The starting design was a 124-residue nanobody modelled against a RidA family protein from Stutzerimonas nitrititolerans. Its three CDR loops and part of its framework sat across a helical surface and an adjoining loop of the target.

Target sequence: MDGVPVVLGRRSLPSAGADRHQRLPARIAGQGGETADGWLSALFCEQVRQALKNLCTAIEAVGGSPQQIAKLTVLIVDHSEARLQVFGEELVHALGRGPKPACTLIPVPRLALDGMLFEVEAVVLLDEV

Starting nanobody: QVQLQESGGGLVQPGGSLRLSCAASGRTSSTSSMGWFRQAPGKGREFVASITGRGGATDYTDSVKGRFTISRDNAKNTMYLQMNNLKPEDTATYYCARHDYTPDGSPGDERYHWGQGTQVTVSS

Predicted structure:
Amino acid sequence: MDGVPVVLGRRSLPSAGADRHQRLPARIAGQGGETADGWLSALFCEQVRQALKNLCTAIEAVGGSPQQIAKLTVLIVDHSEARLQVFGEELVHALGRGPKPACTLIPVPRLALDGMLFEVEAVVLLDEV
Amino acid sequence: QVQLQESGGGLVQPGGSLRLSCAASGRTSSTSSMGWFRQAPGKGREFVASITGRGGATDYTDSVKGRFTISRDNAKNTMYLQMNNLKPEDTATYYCARHDYTPDGSPGDERYHWGQGTQVTVSS
Repeated sequence: MDGVPVVLGRRSLPSAGADRHQRLPARIAGQGGETADGWLSALFCEQVRQALKNLCTAIEAVGGSPQQIAKLTVLIVDHSEARLQVFGEELVHALGRGPKPACTLIPVPRLALDGMLFEVEAVVLLDEV
Repeated sequence: QVQLQESGGGLVQPGGSLRLSCAASGRTSSTSSMGWFRQAPGKGREFVASITGRGGATDYTDSVKGRFTISRDNAKNTMYLQMNNLKPEDTATYYCARHDYTPDGSPGDERYHWGQGTQVTVSS
């Protein structure tokens, strides 16, 4: 294992495709809070909001929807219970009220770029054609 | 279209208190996140505190936790920073910032609107 949590969401496929109800896991690369032109807010809450928007966009680009998220992993710099509350508020706004996917939250010393405070990755279960 | 005006800065002795205000005028939204930043001479602008528009959740840089309190009064379109037990290292120009949104709640230019700044000097 690579020292960070990894959710392996896959299904064994029958050798004969007996039906079309199989779902395939897709891993959505970690999304930070950068806008399309690369600007990054200094506010944690705005990075969370933008990162969740970026995540939903990436899911839709591969033909999924946010309702198909099976697992979230979030990375938070300088984590605190206040930042947990901010994440929770933004998650409800982004995904609506229904049941939330399993989520692992990992406090980290820093992320890839200076100023990054939040990153989210997802495993989604896509419908086959 | 949003204008921000800081006030409440000044000269204060260590251990003293100040309350900064940031009044917003023009087009505003209760869902906008707002924050305080500061810049000491020769340094970059650093985050101090923020408050969300949706639920009022607050966030603070470590060096001010327990001493500074951010709040907002949506009826007056004003954000406050109560600064207690001030230290010389808190000396800086303080700026308020507001992250605005389009009318449909989407991020607008994804940029801050900044005030002009108010000076806080803590000296013994």

All structures and binding effects described here were inferred by computation, not observed in experiments. Residues are numbered sequentially along each chain.

In the binder, S33 of CDR1 and H99 and Y101 of CDR3 gathered around target E46. CDR2 supplied two salt bridges, from R54 to target E90 and from D59 to target R83. Binder R111 and Y112 lay against the target loop around W39, while framework F37 rested on target A42 and L43. Each variant was compared with the parent sequence, meaning the best design up to that point.

Y101F altered a CDR3 tyrosine that lay against target E46 and R49 and hydrogen-bonded to both. Introduced into the binder, it compromised the predicted affinity and was not kept. The variant could not be placed reliably on the target. Phenylalanine retains the ring but lacks the hydroxyl, so the hydrogen bonds to these charged residues probably mattered.

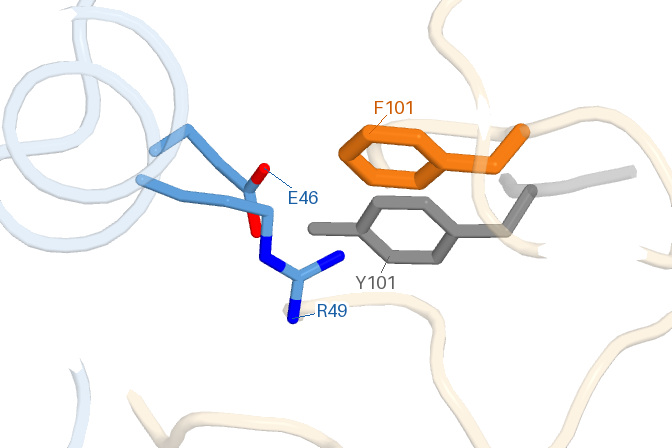
Y101F beside target E46 and R49, with the old side chain in gray, the new one in orange and target residues in blue. Each close-up shows one of several predicted models, with close polar atoms joined by dashes; some don't hold up in repeat predictions, and the text doesn't count them.

T52S/G55N changed two CDR2 residues: T52 touched target C45 and V86 and hydrogen-bonded to E89, which binder G55 only grazed. Given this pair, the variant was expected to surpass the parent sequence in binding, and it became the new parent. S52 kept only the contact with target C45, while N55 settled against E89. The asparagine may have more than repaid the losses at position 52, but neither replacement was tested alone.

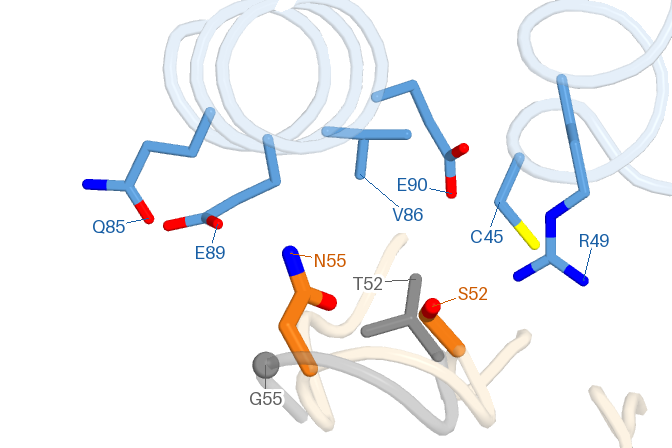
T52S/G55N with nearby target residues, including C45, V86 and E89.

S33H replaced the CDR1 serine that touched and hydrogen-bonded to target E46. The prediction classed this variant as strongly affinity-lowering, and it was discarded. No dependable bound arrangement emerged. An imidazole ring may simply have been too large for the space beside the glutamate.

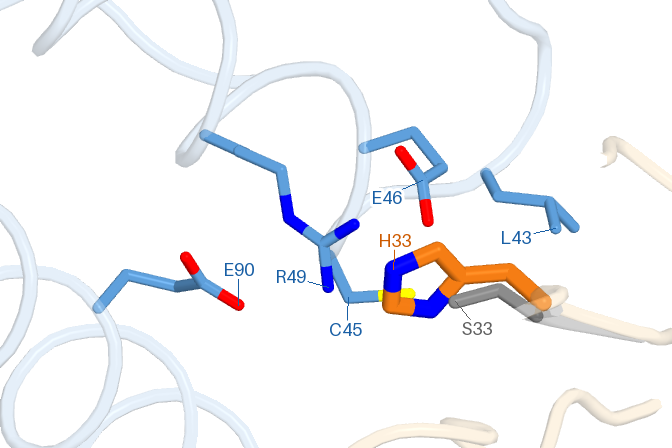
S33H laid onto the parent's pose, near target L43, C45 and E46.

S33G/T58N/G108H removed that serine's side chain and changed T58 and G108, which only brushed target A82 and D37, respectively. Together, the replacements left the computed affinity about the same, and the parent sequence stood. G33 hydrogen-bonded to target E46 through its backbone, N58 remained marginal, and H108 found no stable partner. Elsewhere, binder R54 lost its packing against target R49, as did binder Y112 against target A42. The backbone bond plausibly stood in for the serine's.

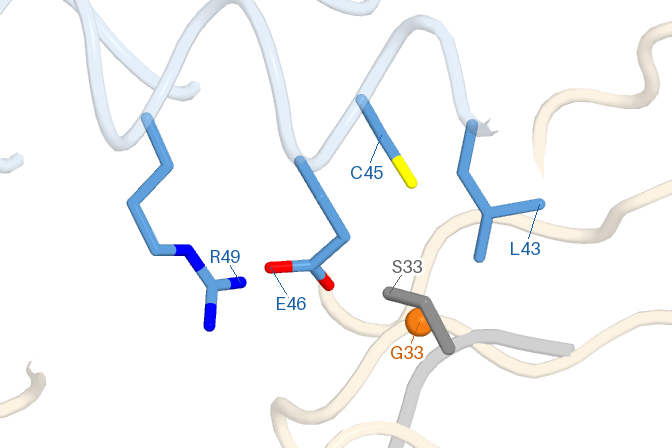
S33G beside target L43, C45, E46 and R49.

D104E/G105Y concerned the stretch of CDR3 near target K53, which D104 scarcely reached and G105 engaged through a backbone hydrogen bond. This variant was expected to fall short of the parent sequence in binding, and was dropped. Its placement was uncertain. Glycine allows backbone shapes that tyrosine disfavors, so the loop may have been distorted, although the longer acid at 104 could also have contributed.

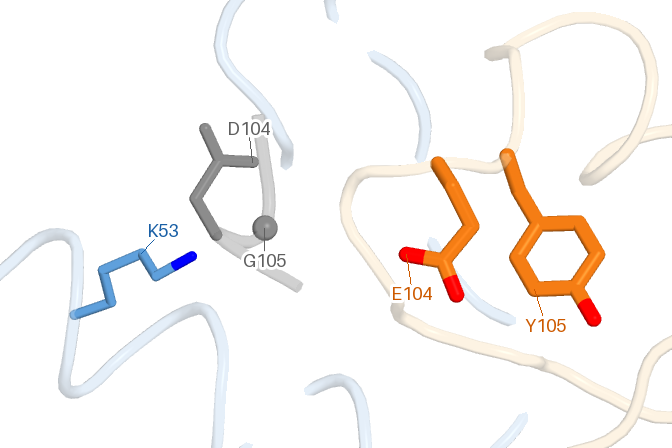
D104E/G105Y superimposed on the parent's pose, with target K53.

G105W/Y112H changed the same glycine along with Y112, which lay across target W39, S41, A42 and L43 and hydrogen-bonded to S41 and the backbone of A42 and L43. The variant was predicted to be sharply affinity-lowering and was set aside. Modelling gave no trustworthy complex. Bulk at 105, disrupted hydrogen bonding at 112, or both could have been responsible.

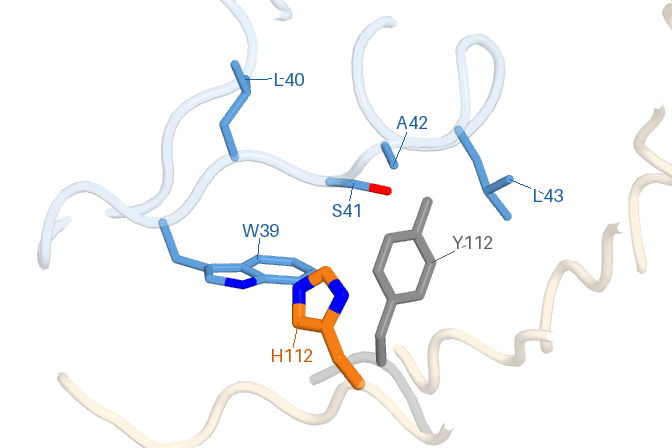
Y112H laid onto the parent's pose, beside target residues W39 through L43.

Y112D exchanged that tyrosine, with its broad hold on the target loop, for a short acidic residue. This replacement greatly improved the predicted affinity and was carried forward. D112 still touched target W39 and S41 and hydrogen-bonded to S41 and the A42 backbone, but no longer reached L43. Binder D59 gained packing against target A82 and framework W114 against target A42, while binder R54 lost its packing against target R49. A carboxylate is a good acceptor for hydroxyl and backbone NH groups, and the smaller residue may have let its neighbors seat more closely.

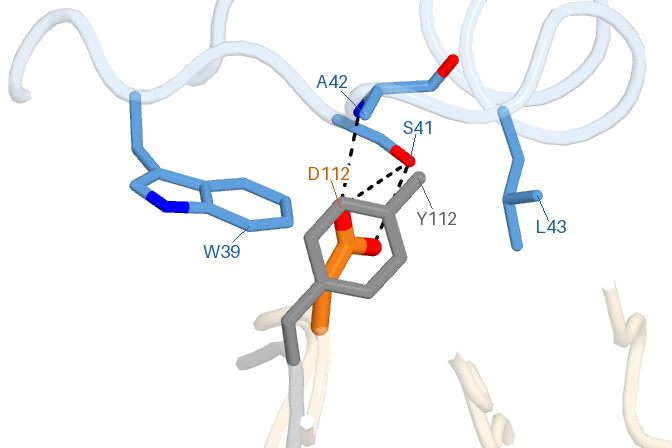
Y112D with target W39, S41, A42 and L43.

D59I replaced the CDR2 aspartate that rested on target A82 and formed a salt bridge with R83. Given this replacement, the variant was expected to bind far less well than the parent sequence, which was retained. No clear binding mode was found. Isoleucine cannot pair with arginine's charge, and in this sequence context apparently nothing made up for the loss.

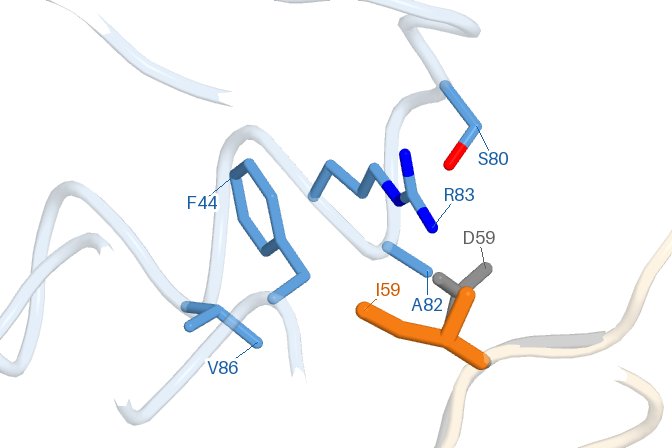
D59I overlaid on the parent's pose, near target F44, A82, R83 and V86.

T58I changed the neighboring threonine, which made only glancing contact with target A82. The variant was computed to be roughly affinity-preserving and was not adopted. I58 was just as peripheral, suggesting that extra hydrophobic surface had little to rest against here.

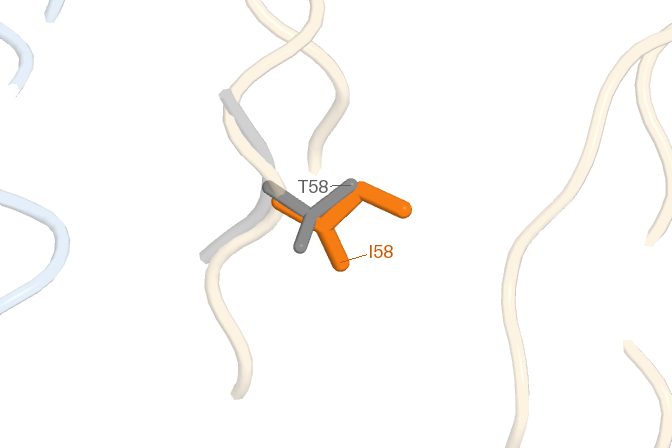
T58I, with no target residue close enough to be drawn.

S33G, now on its own, removed the hydroxyl-bearing side chain that touched and hydrogen-bonded to target E46. In the binder, it essentially conserved the modelled affinity, and the parent sequence kept its serine. Glycine again bonded to target E46 through its backbone, which suggested that a small residue could serve here with or without a hydroxyl.

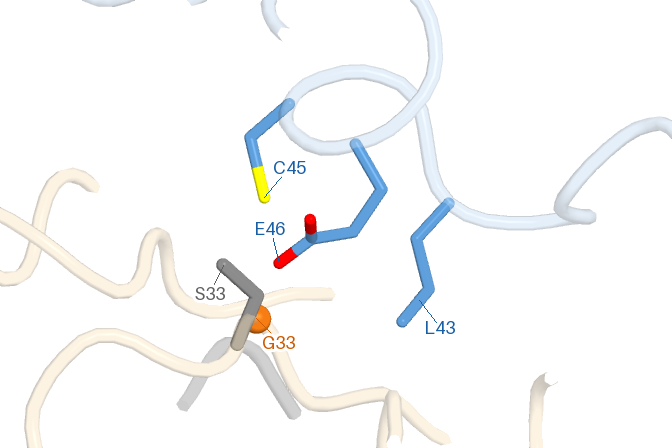
S33G beside target L43, C45 and E46.

R54L/R111V replaced two arginines. R54 lay against target E90 and H93, with a salt bridge to the first and a hydrogen bond to the second, while R111 paired with target D37 and touched W39. The variant was expected to fall far short of the parent sequence in binding and was rejected. L54 and V111 kept the packing contacts, but both salt bridges and the hydrogen bond vanished, and binder N55 no longer packed against target E89. Packing alone seemed a poor substitute, though the cost could not be divided between the two sites.

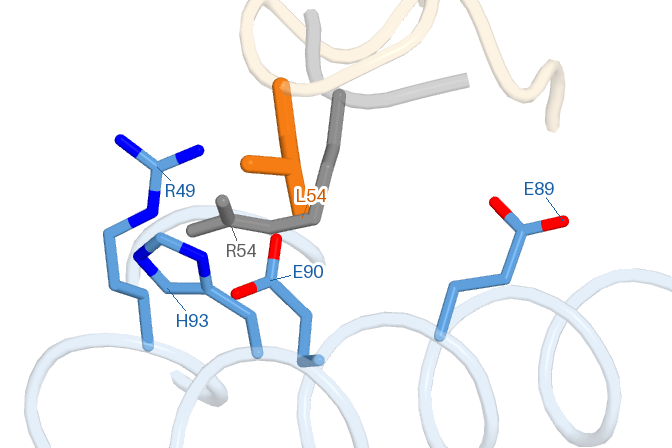
R54L with target R49, E89, E90 and H93.

S52T/D59I/R111Q altered S52, which touched target C45; D59, which met target A82 and paired with R83; and R111, which met target W39 and paired with D37. The prediction rated this variant affinity-enhancing, and it became the parent sequence. T52 reached target V86 as well as C45, I59 nestled against F44, A82, R83 and V86, and Q111 stayed on W39 without the salt bridge. Binder R54 and N55 lost packing against target E90 and E89, respectively.

D59I had fared badly alone, so its effect depended on its companions. Possibly T52 and I59, both touching target V86, formed a shared hydrophobic patch, but a contribution from Q111 could not be excluded.

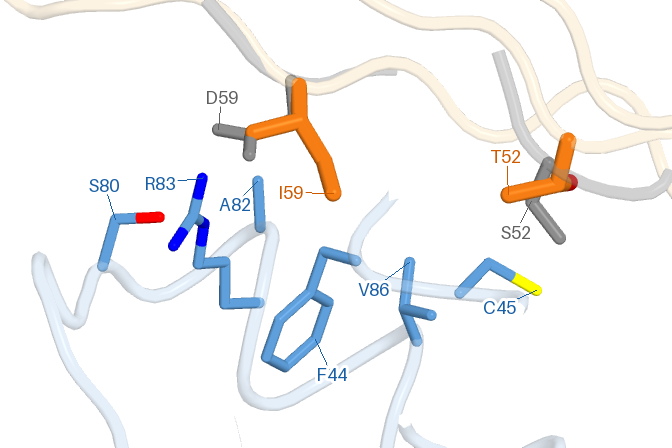
S52T/D59I among target residues including F44, C45, A82, R83 and V86.

R54Y/H99E changed the arginine that held target E90 and H93, and the CDR3 histidine that rested on target W39 and E46. Introduced together, the replacements severely compromised the predicted affinity and were not retained. The complex could not be modelled with confidence. E99 may have been repelled by target E46, and tyrosine could not reproduce the arginine's salt bridge.

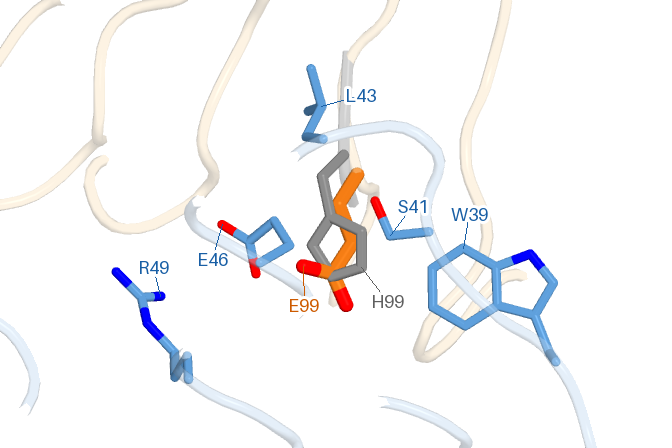
H99E near target W39, E46 and R49.

R54N/I59L again removed the partner of target E90 and H93, and reshaped the side chain lying against target F44, A82, R83 and V86. Expected binding fell far below that of the parent sequence, which remained in place. There was no reliable structure to interpret. The missing charge at 54 was a likely cause, although leucine's different branching might also have fitted poorly.

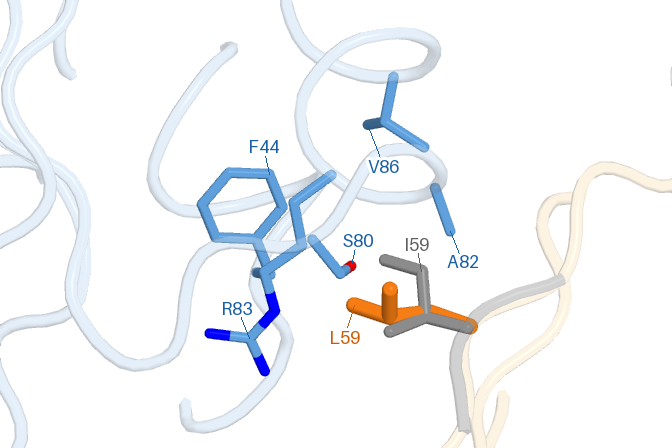
I59L laid onto the parent's pose, with target F44, A82, R83 and V86.

S33R/Q111W enlarged both the serine bonded to target E46 and the glutamine resting on target W39. This variant was computed to be strongly affinity-lowering and was discarded. It had no well-defined position on the target. Arginine might seem a natural partner for glutamate, but crowding at 33 would agree with the histidine result. The tryptophan's share remained unknown.

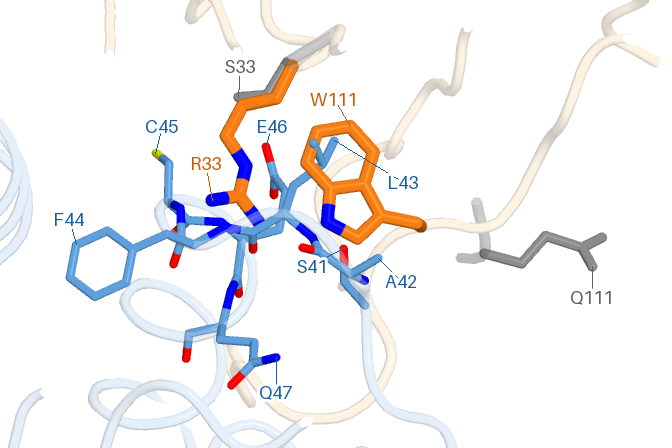
S33R/Q111W overlaid on the parent's pose, beside target residues S41 through Q47.

The best design overall was the one produced by S52T/D59I/R111Q, and it was predicted to bind far better than the start, with a confidently modelled interface. Because position 52 had returned to threonine, its net replacements were G55N/D59I/R111Q/Y112D.

Final nanobody: QVQLQESGGGLVQPGGSLRLSCAASGRTSSTSSMGWFRQAPGKGREFVASITGRNGATIYTDSVKGRFTISRDNAKNTMYLQMNNLKPEDTATYYCARHDYTPDGSPGDEQDHWGQGTQVTVSS

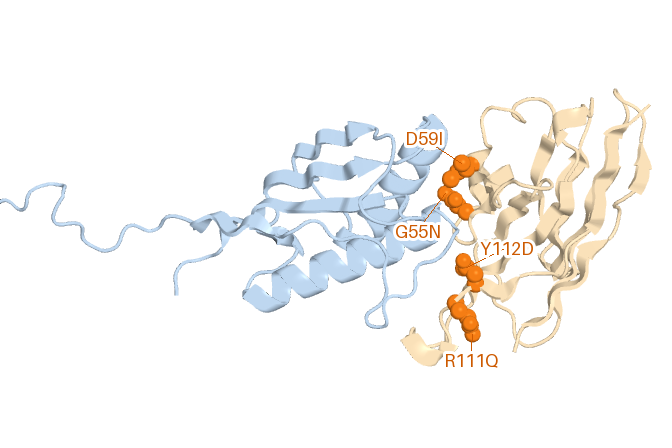
The whole final complex, with the target in pale blue, the binder in pale orange and side chains that differ from the start as orange spheres.

On the target's helical surface, the predictions favored a small binder residue at 33, serine or glycine, hydrogen-bonding to target E46. They also favored arginine at 54 for target E90 and H93: every variant lacking it fared much worse, though each carried a second replacement. Beside it, binder N55 ended up hydrogen-bonded to target E89. Isoleucine at 59 suited the patch around target F44 and V86 when accompanied by T52 and Q111, whereas aspartate was preferred alongside S52 and R111.

At the target loop, the clearest preference was for aspartate at binder position 112, accepting hydrogen bonds from target S41 and the A42 backbone. Around it, binder H99 and Q111 covered target W39, and framework F37 and W114 met target A42. The predictions argued against bulk at binder position 33 and, less directly, against large aromatics at 105 or an acid at 99. Removing the hydroxyl of binder Y101 was also disfavored in the starting design, although that residue was not among the final contacts.